User: Which surface of the CarD-like protein from Clostridia does this nanobody cover?

Target: MKGSGKMFETGEYVVYGRTGICQVTGVTTMRVDGSSGEKLYYVLRPGGETDGKIFTPVEGGKQVLRGIITREEAERLIDEIPSIETLSIENEKFREDSYKKCIRTCECRDLLRIIKTIYVRKQARLSHGKKTTATDERYLKLAEDHLYSEFSMLLDIPKEHMADYIEQRVHQQKEAEEQVCAV

Starting nanobody: EVQLVESGGGVVQPGGSLRLSCAASGFTLSTYGLYWYRQAAGIERELIASISETGFTRYVDSVKGRFTISRDNSENTMYLQMNSLRAEDTGLYYCAAAMYYGGILIIVEDYWGQGTLVTVSS

Backbone model:
Amino acid sequence: MKGSGKMFETGEYVVYGRTGICQVTGVTTMRVDGSSGEKLYYVLRPGGETDGKIFTPVEGGKQVLRGIITREEAERLIDEIPSIETLSIENEKFREDSYKKCIRTCECRDLLRIIKTIYVRKQARLSHGKKTTATDERYLKLAEDHLYSEFSMLLDIPKEHMADYIEQRVHQQKEAEEQVCAV
Amino acid sequence: EVQLVESGGGVVQPGGSLRLSCAASGFTLSTYGLYWYRQAAGIERELIASISETGFTRYVDSVKGRFTISRDNSENTMYLQMNSLRAEDTGLYYCAAAMYYGGILIIVEDYWGQGTLVTVSS
């Protein structure tokens, strides 16, 4: 990731906390109540919204604000999915807190960890005749919505087909690895 | 007993067409991603076409516009329509079915057919 010392420019896409993808539409100065100084704020437009505006400080903001990753980074992350370790949750009463902590980073790798963790649990529960929990469904949806929005922009794959695309890539990679091992 | 069985291979002239079928028995294809691979002599098996559970398709550039993958869940069968065949399409064609929970994670089941031979010669 490039250094955080540079300002984002108008037109750039960023990830802003739990809102997700936003476009920088400008930078403005604003007076903060109780302060004599003016502060620089980004003006952000949430993805898919024509009239939404978010104002966040250029410095000292409370939410994660990062540039979107590159297409190359997204493709590398997909190739690494088989080796991404799931979350280690030893005490079930802390499961939701572990999910929250992981999602709060807004990092693509951490979102993949949650998605993988939930699907592993979903498979295990299904094999014992159990349905997915409401908590798992909620956090899976949040993580997928966030990650697939960013990946869809980068890879030009419709969001609703991102899981299909990833599955096909992982299958192809597994087959290629098996052929190499047979040599 | 779980099987995938390819059929429809044969000898055809350049420019001709073939339709390959891949029929499943012992399990239901509807929840599986489906794949066609091709293996020419002396070359490693290559993925040439794929179709997801929801119908999302991908093709390798060398077959785009000439080959069409499709699935018929009611017949528990996948197809590959091959048009405008070329000599370099000669090879053994395999179907595969794989299920990954969530599209990004866990290989649950992975089935392969035995292959059907396609020969394109004048």

Expert: It covers a mostly helical surface. The nanobody's CDR1, CDR2 and framework lie along the target helix that runs through D164, H171 and Q179, while CDR3 also reaches a second target helix around I115 and Y119. Numbering is sequential along each chain and follows no antibody scheme. All structures and binding effects here are model predictions, and experiments might show something different.

User: What does E53Y do?

Expert: Binder E53, in CDR2, sits near the like charges of target D164 and E167. The variant is predicted to bind worse than the starting design. Tyrosine only grazes D164. Removing a repulsion would ordinarily help, so the contacts leave this result unexplained.

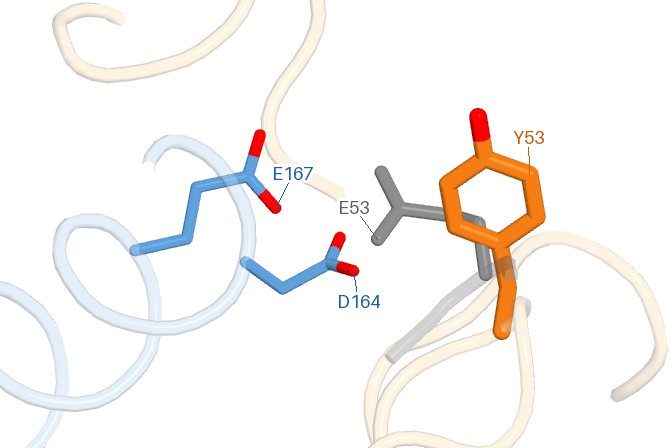
E53Y is shown with target D164 and E167, with the old side chain gray, the new one orange and target residues blue. In every panel, a dashed line is a polar contact in that particular model; the description keeps to bonds found in a majority of the models.

User: What about V108A?

Expert: Binder V108, in CDR3, has no lasting contact with the target. Predicted affinity falls relative to the start. The nanobody shifts, and the backbone of A108 hydrogen-bonds to target K174. Other contacts rearrange, with binder L47 leaving target Q172, for example. Valine may help hold the loop in shape.

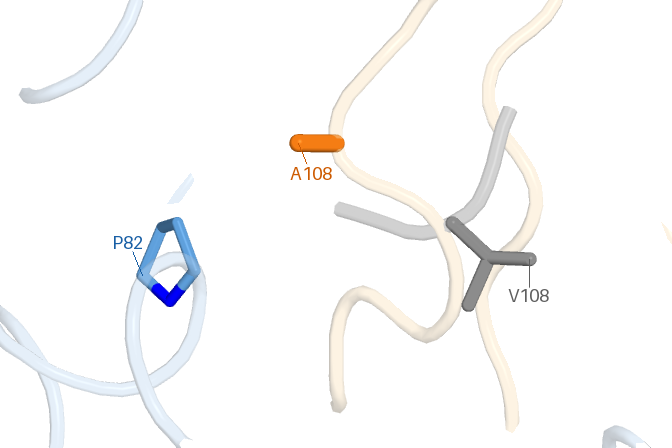
V108A is shown near target P82, with the old binder laid onto the new pose.

User: How does Y101F fare?

Expert: Binder Y101, in CDR3, rests against target Q123 and L126. This variant is a far poorer predicted binder than the start. It cannot be placed reliably on the target, so there are no new contacts to interpret. Only a hydroxyl is removed, which suggests that this group matters, though how is unclear.

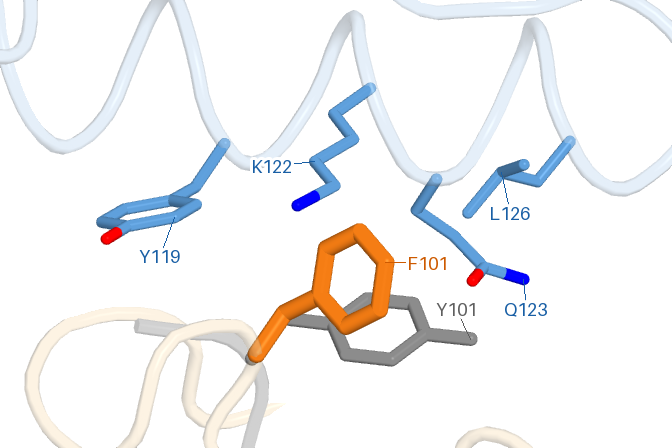
Y101F is shown with target Y119, K122, Q123 and L126.

User: And D110E?

Expert: Binder D110, in CDR3, forms a salt bridge with target K174 and lies near the like charge of E178. Predicted affinity rises, making D110E the running best. The longer side chain gives up that bridge and sits near target E175, while binder F56 gains packing against target Q168. These changes do not readily explain the gain.

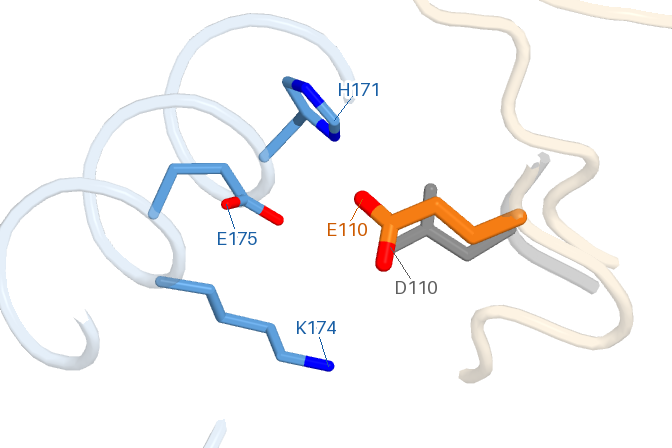
D110E is shown with target H171, K174 and E175.

User: What happens when Y100W/L105V is added?

Expert: In CDR3, binder Y100 packs against target E167 and H171 and hydrogen-bonds to the latter, while binder L105 touches target I115 and K116. The variant is expected to be a stronger binder, and both mutations are carried forward. W100 covers target E167, V170 and H171, V105 meets target K116 and Y119, and binder E110 gains a hydrogen bond to H171. The fit across both helices may improve, but neither mutation can be credited alone.

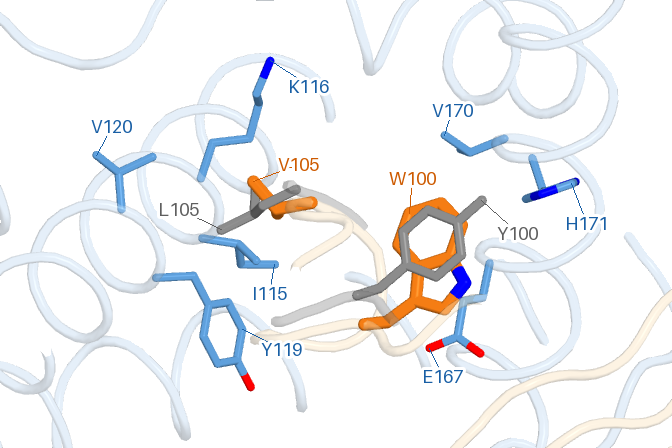
Y100W/L105V is shown with target residues including K116, Y119, E167, V170 and H171.

User: What does I107N change?

Expert: Binder I107, in CDR3, only brushes target H171 and K174. The variant is predicted to bind worse than the running best. Asparagine makes equally faint contact, but binder R58 loses its hold on target R169 and Q172, and binder E53 and E110 approach acidic target residues. The cost may therefore be indirect, arising from how the loop sits.

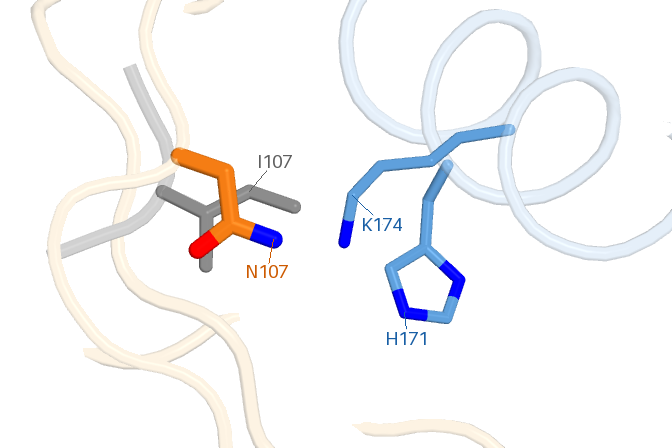
I107N is shown with target H171 and K174.

User: How about R58G?

Expert: Binder R58, in CDR2, lies against target Y165, Q168 and the similarly charged R169, and hydrogen-bonds to Q172. Predicted affinity falls. Glycine scarcely reaches Q168, so arginine's packing and hydrogen bond probably outweigh any repulsion.

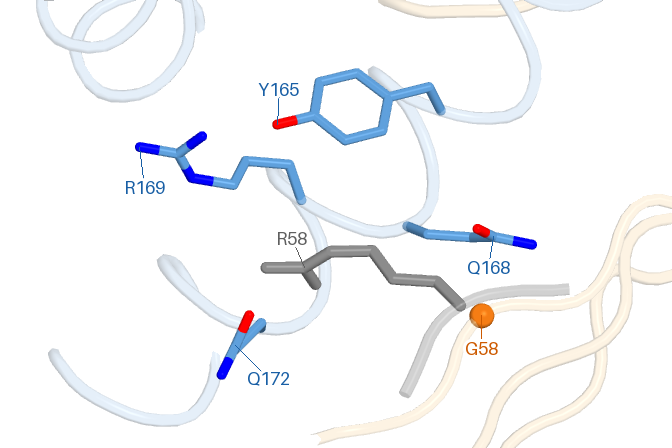
R58G is shown with target Y165, Q168, R169 and Q172.

User: What comes of Y35R/Y101F?

Expert: Binder Y35, in CDR1, contacts target Q168 and H171, while binder Y101 now contacts target K122 and Q123. The variant is expected to be a much weaker binder, and no dependable binding arrangement emerges. Y101F alone has the same effect on the starting design, so it may be enough here, leaving the contribution of Y35R unknown.

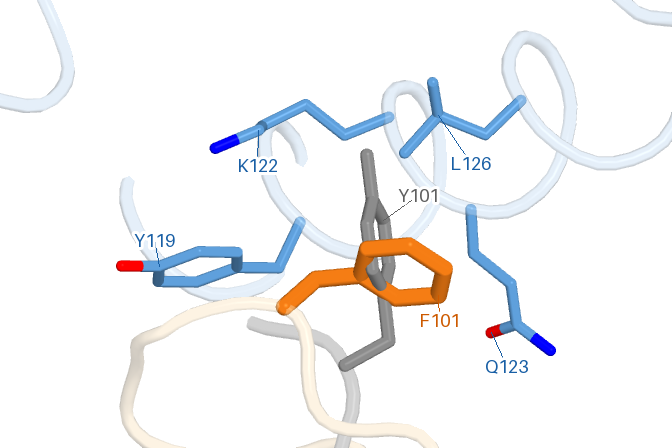
The Y101F mutation of this pair is shown with target Y119, K122, Q123 and L126.

User: And W100N?

Expert: Binder W100 spans target E167, V170 and H171. Predicted affinity is about unchanged, and the running best keeps tryptophan. Asparagine packs only against E167, but binder G103 gains a backbone-to-backbone hydrogen bond with that residue. This may offset the lost packing, and a large ring seems dispensable here.

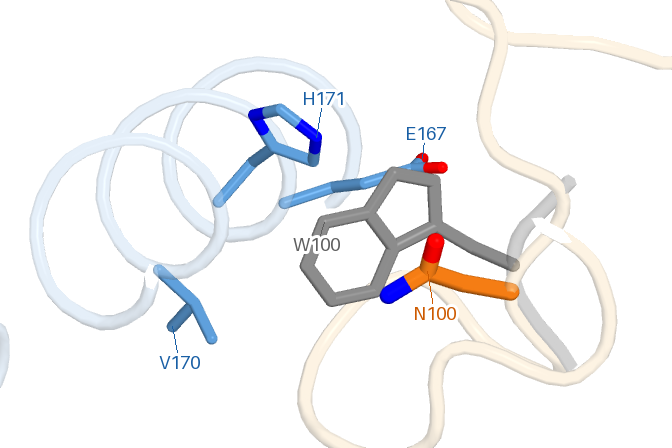
W100N is shown with target E167, V170 and H171.

User: What does I104Y do?

Expert: Binder I104, in CDR3, sits between the helices against target I115, A163 and I166. The variant is a better predicted binder and becomes the running best. Tyrosine keeps those contacts, adds target I81, Y148 and E167, and hydrogen-bonds to Y148. Binder Y35 and W100 also gain hydrogen bonds to target E167. The ring probably fills this largely hydrophobic pocket more completely.

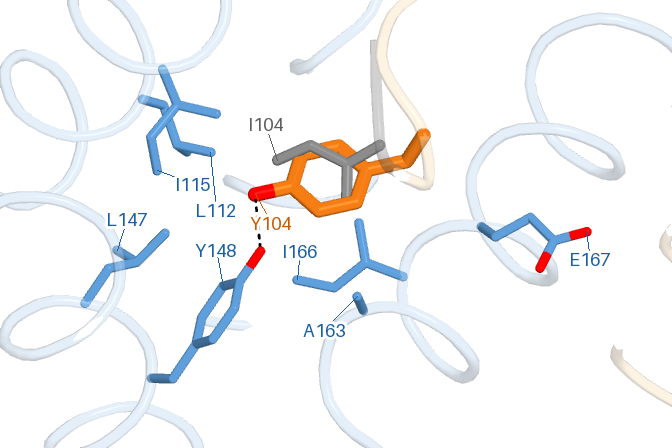
I104Y is shown with target L112, I115, L147, Y148, A163, I166 and E167.

User: How does A98S compare?

Expert: Binder A98, in CDR3, makes only glancing contact with target H171. The variant is predicted to bind about as well, and it is not kept. Serine skims target E167 and H171, apparently too lightly for its hydroxyl to add much.

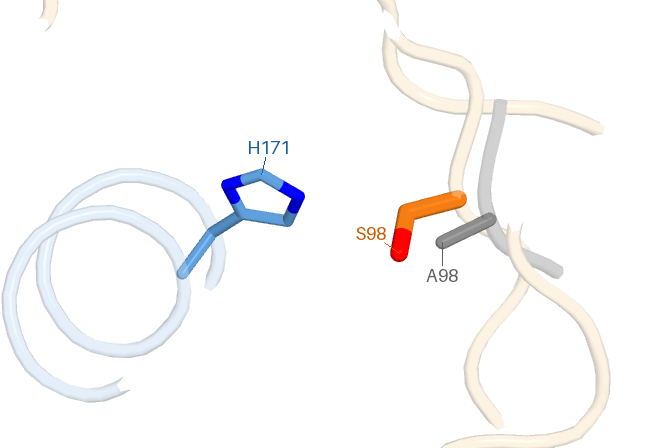
A98S is shown with target H171.

User: What about E110G?

Expert: Binder E110 hydrogen-bonds to target H171. The variant is a poorer predicted binder. Glycine has no persistent target contact, and the hydrogen bonds from binder S50 to target Q168 and from binder R58 to target Q172 also disappear. Losing the side chain's bond, perhaps along with added loop flexibility, may loosen the wider interface.

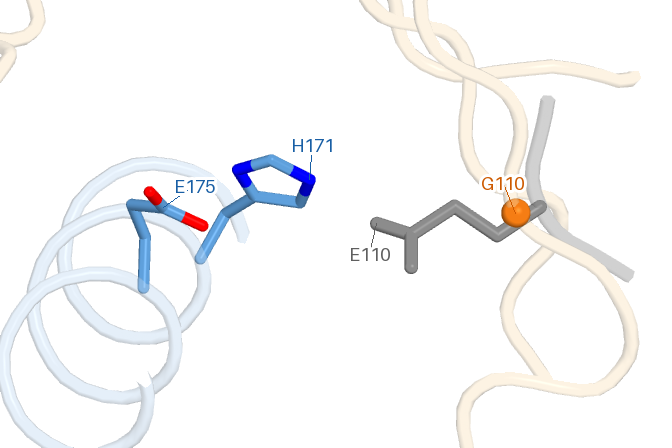
E110G is shown with target H171 and E175.

User: And G33S?

Expert: Binder G33, in CDR1, hardly reaches target E167. Predicted affinity stays about level, so glycine remains. Serine hydrogen-bonds to E167, while binder Y35 trades packing on target Q168 for E167. The new bond may only repay the cost of displacing water from the polar groups.

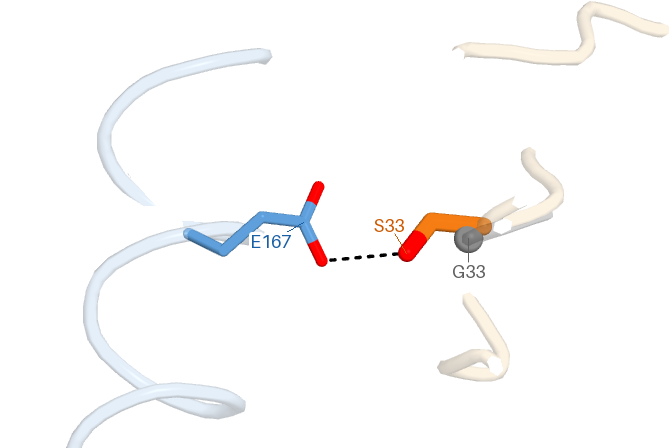
G33S is shown with target E167.

User: What happens with Y104F?

Expert: Binder Y104 packs among target I81, I115, Y148, A163, I166 and E167, with a hydrogen bond to Y148. The variant is a comparable predicted binder, and the running best keeps tyrosine. Phenylalanine lacks the hydrogen bond but retains most of the packing, exchanging target A163 for L112. This suggests that the ring matters more than the hydroxyl.

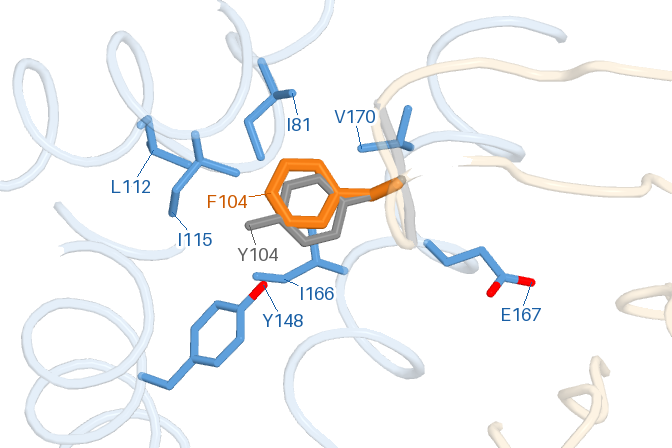
Y104F is shown with target I81, L112, I115, Y148, I166, E167 and V170.

User: How does S52R fare?

Expert: Binder S52, in CDR2, touches target D164 and hydrogen-bonds to it. Predicted affinity falls sharply, even though arginine forms salt bridges with target D164 and E167. Binder Y35 loses its packing on target Q168, and binder E110 nears the like charge of target E178. Arginine may be too bulky for this spot, although the contacts do not account for so large a drop.

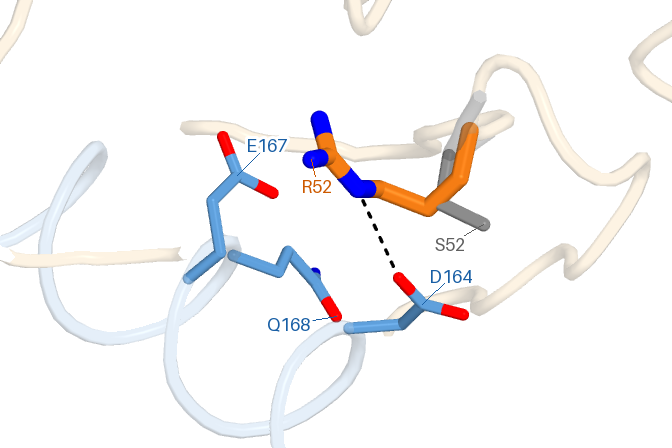
S52R is shown with target D164, E167 and Q168.

User: What does Y104L/V105L do?

Expert: Binder Y104 occupies the pocket by target Y148, and binder V105 leans on target K116 and Y119. The variant is predicted to bind worse. L105 keeps the same partners, but L104 reaches only target I115 and I166, and binder Y35 and W100 lose their hydrogen bonds to target E167. A less well filled pocket is a plausible cause, though the two mutations are not separated here.

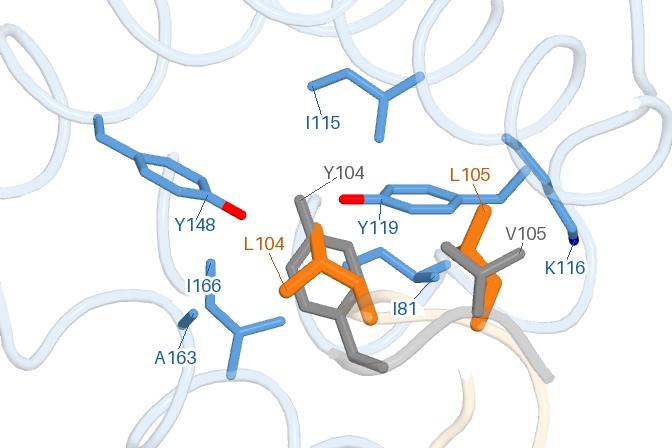
Y104L/V105L is shown with target I81, I115, K116, Y119, Y148, A163 and I166.

User: What about T57N?

Expert: Binder T57, in CDR2, is in marginal contact with target Q168. Predicted affinity is essentially the same, and threonine stays. Asparagine is just as peripheral, which probably explains why the swap matters little.

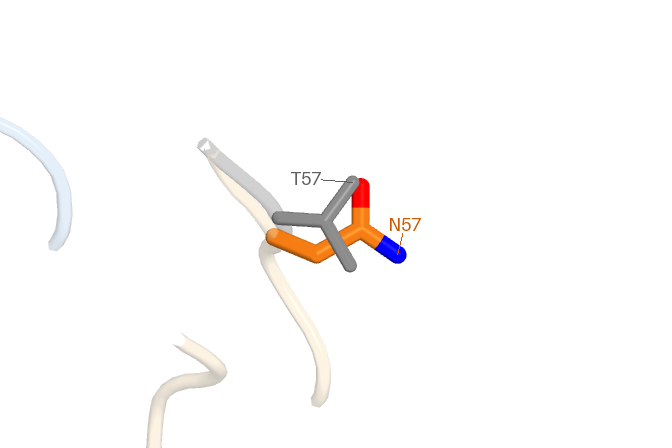
T57N is shown with no target residue close enough to be drawn.

User: And Y104V?

Expert: The ring of binder Y104 reaches across the pocket, from target I81 and Y148 to I166 and E167. The variant is expected to be a weaker binder. Valine merely grazes target I81, I115 and Y148, and the hydrogen bonds from binder Y35 and W100 to target E167 are again lost. It appears too small for a space that either aromatic ring fills.

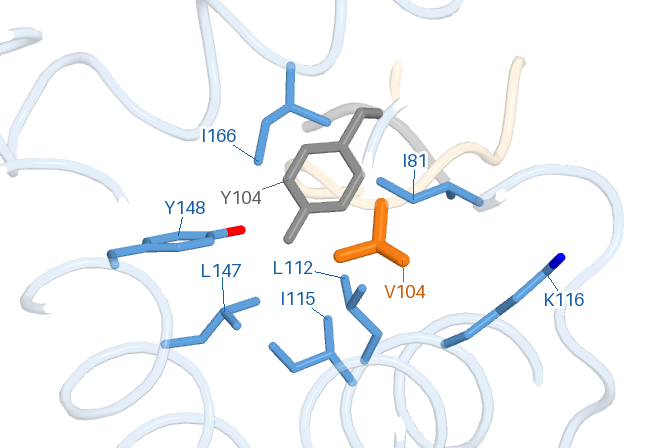
Y104V is shown with target I81, L112, I115, K116, L147, Y148 and I166.

User: Which design is best overall?

Expert: The one carrying Y100W/I104Y/L105V/D110E. It is predicted to bind far better than the starting nanobody, and its interface is modelled with confidence.

Final nanobody: EVQLVESGGGVVQPGGSLRLSCAASGFTLSTYGLYWYRQAAGIERELIASISETGFTRYVDSVKGRFTISRDNSENTMYLQMNSLRAEDTGLYYCAAAMWYGGYVIIVEEYWGQGTLVTVSS

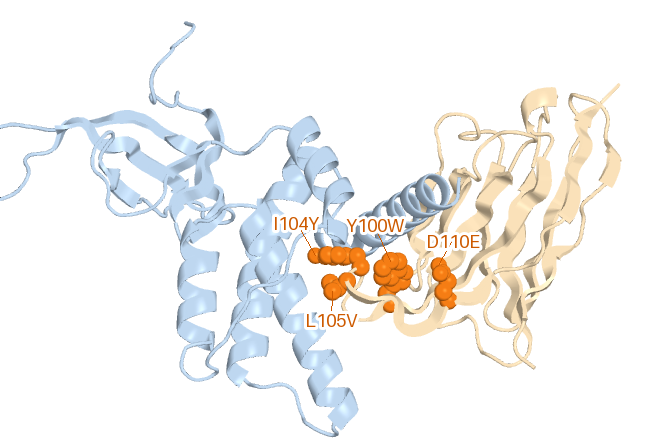
The whole final complex is shown with the target pale blue, the binder pale orange and the side chains that differ from the start as orange spheres.

User: What does this target want from a binder?

Expert: The predictions favor an aromatic ring at binder position 104, either tyrosine or phenylalanine, in the pocket lined by target I81, I115, Y148 and I166. They also favor tyrosine at binder 101 beside target Q123, glutamate at binder 110 near target H171, and arginine at binder 58 reaching target Q172. Binder W100 and V105 are favored as a pair, although asparagine serves about as well at 100.

Along the target helix from D164 to E175, binder Y35, Y37, F56 and W112 supply aromatic packing, S50 and T54 supply hydrogen bonds, and R45 makes a salt bridge, though none of these is varied alone. The small changes tried at binder 33, 57 and 98 make little difference.

The predictions argue against shrinking binder 104 to an aliphatic side chain, removing the hydroxyl at 101, placing glycine at 58 or 110, or replacing the small serine at 52 with arginine. They also favor keeping binder E53, I107 and V108, whose direct contacts look unhelpful or sparse. On this surface, an extra hydrogen bond or salt bridge does not by itself raise predicted affinity.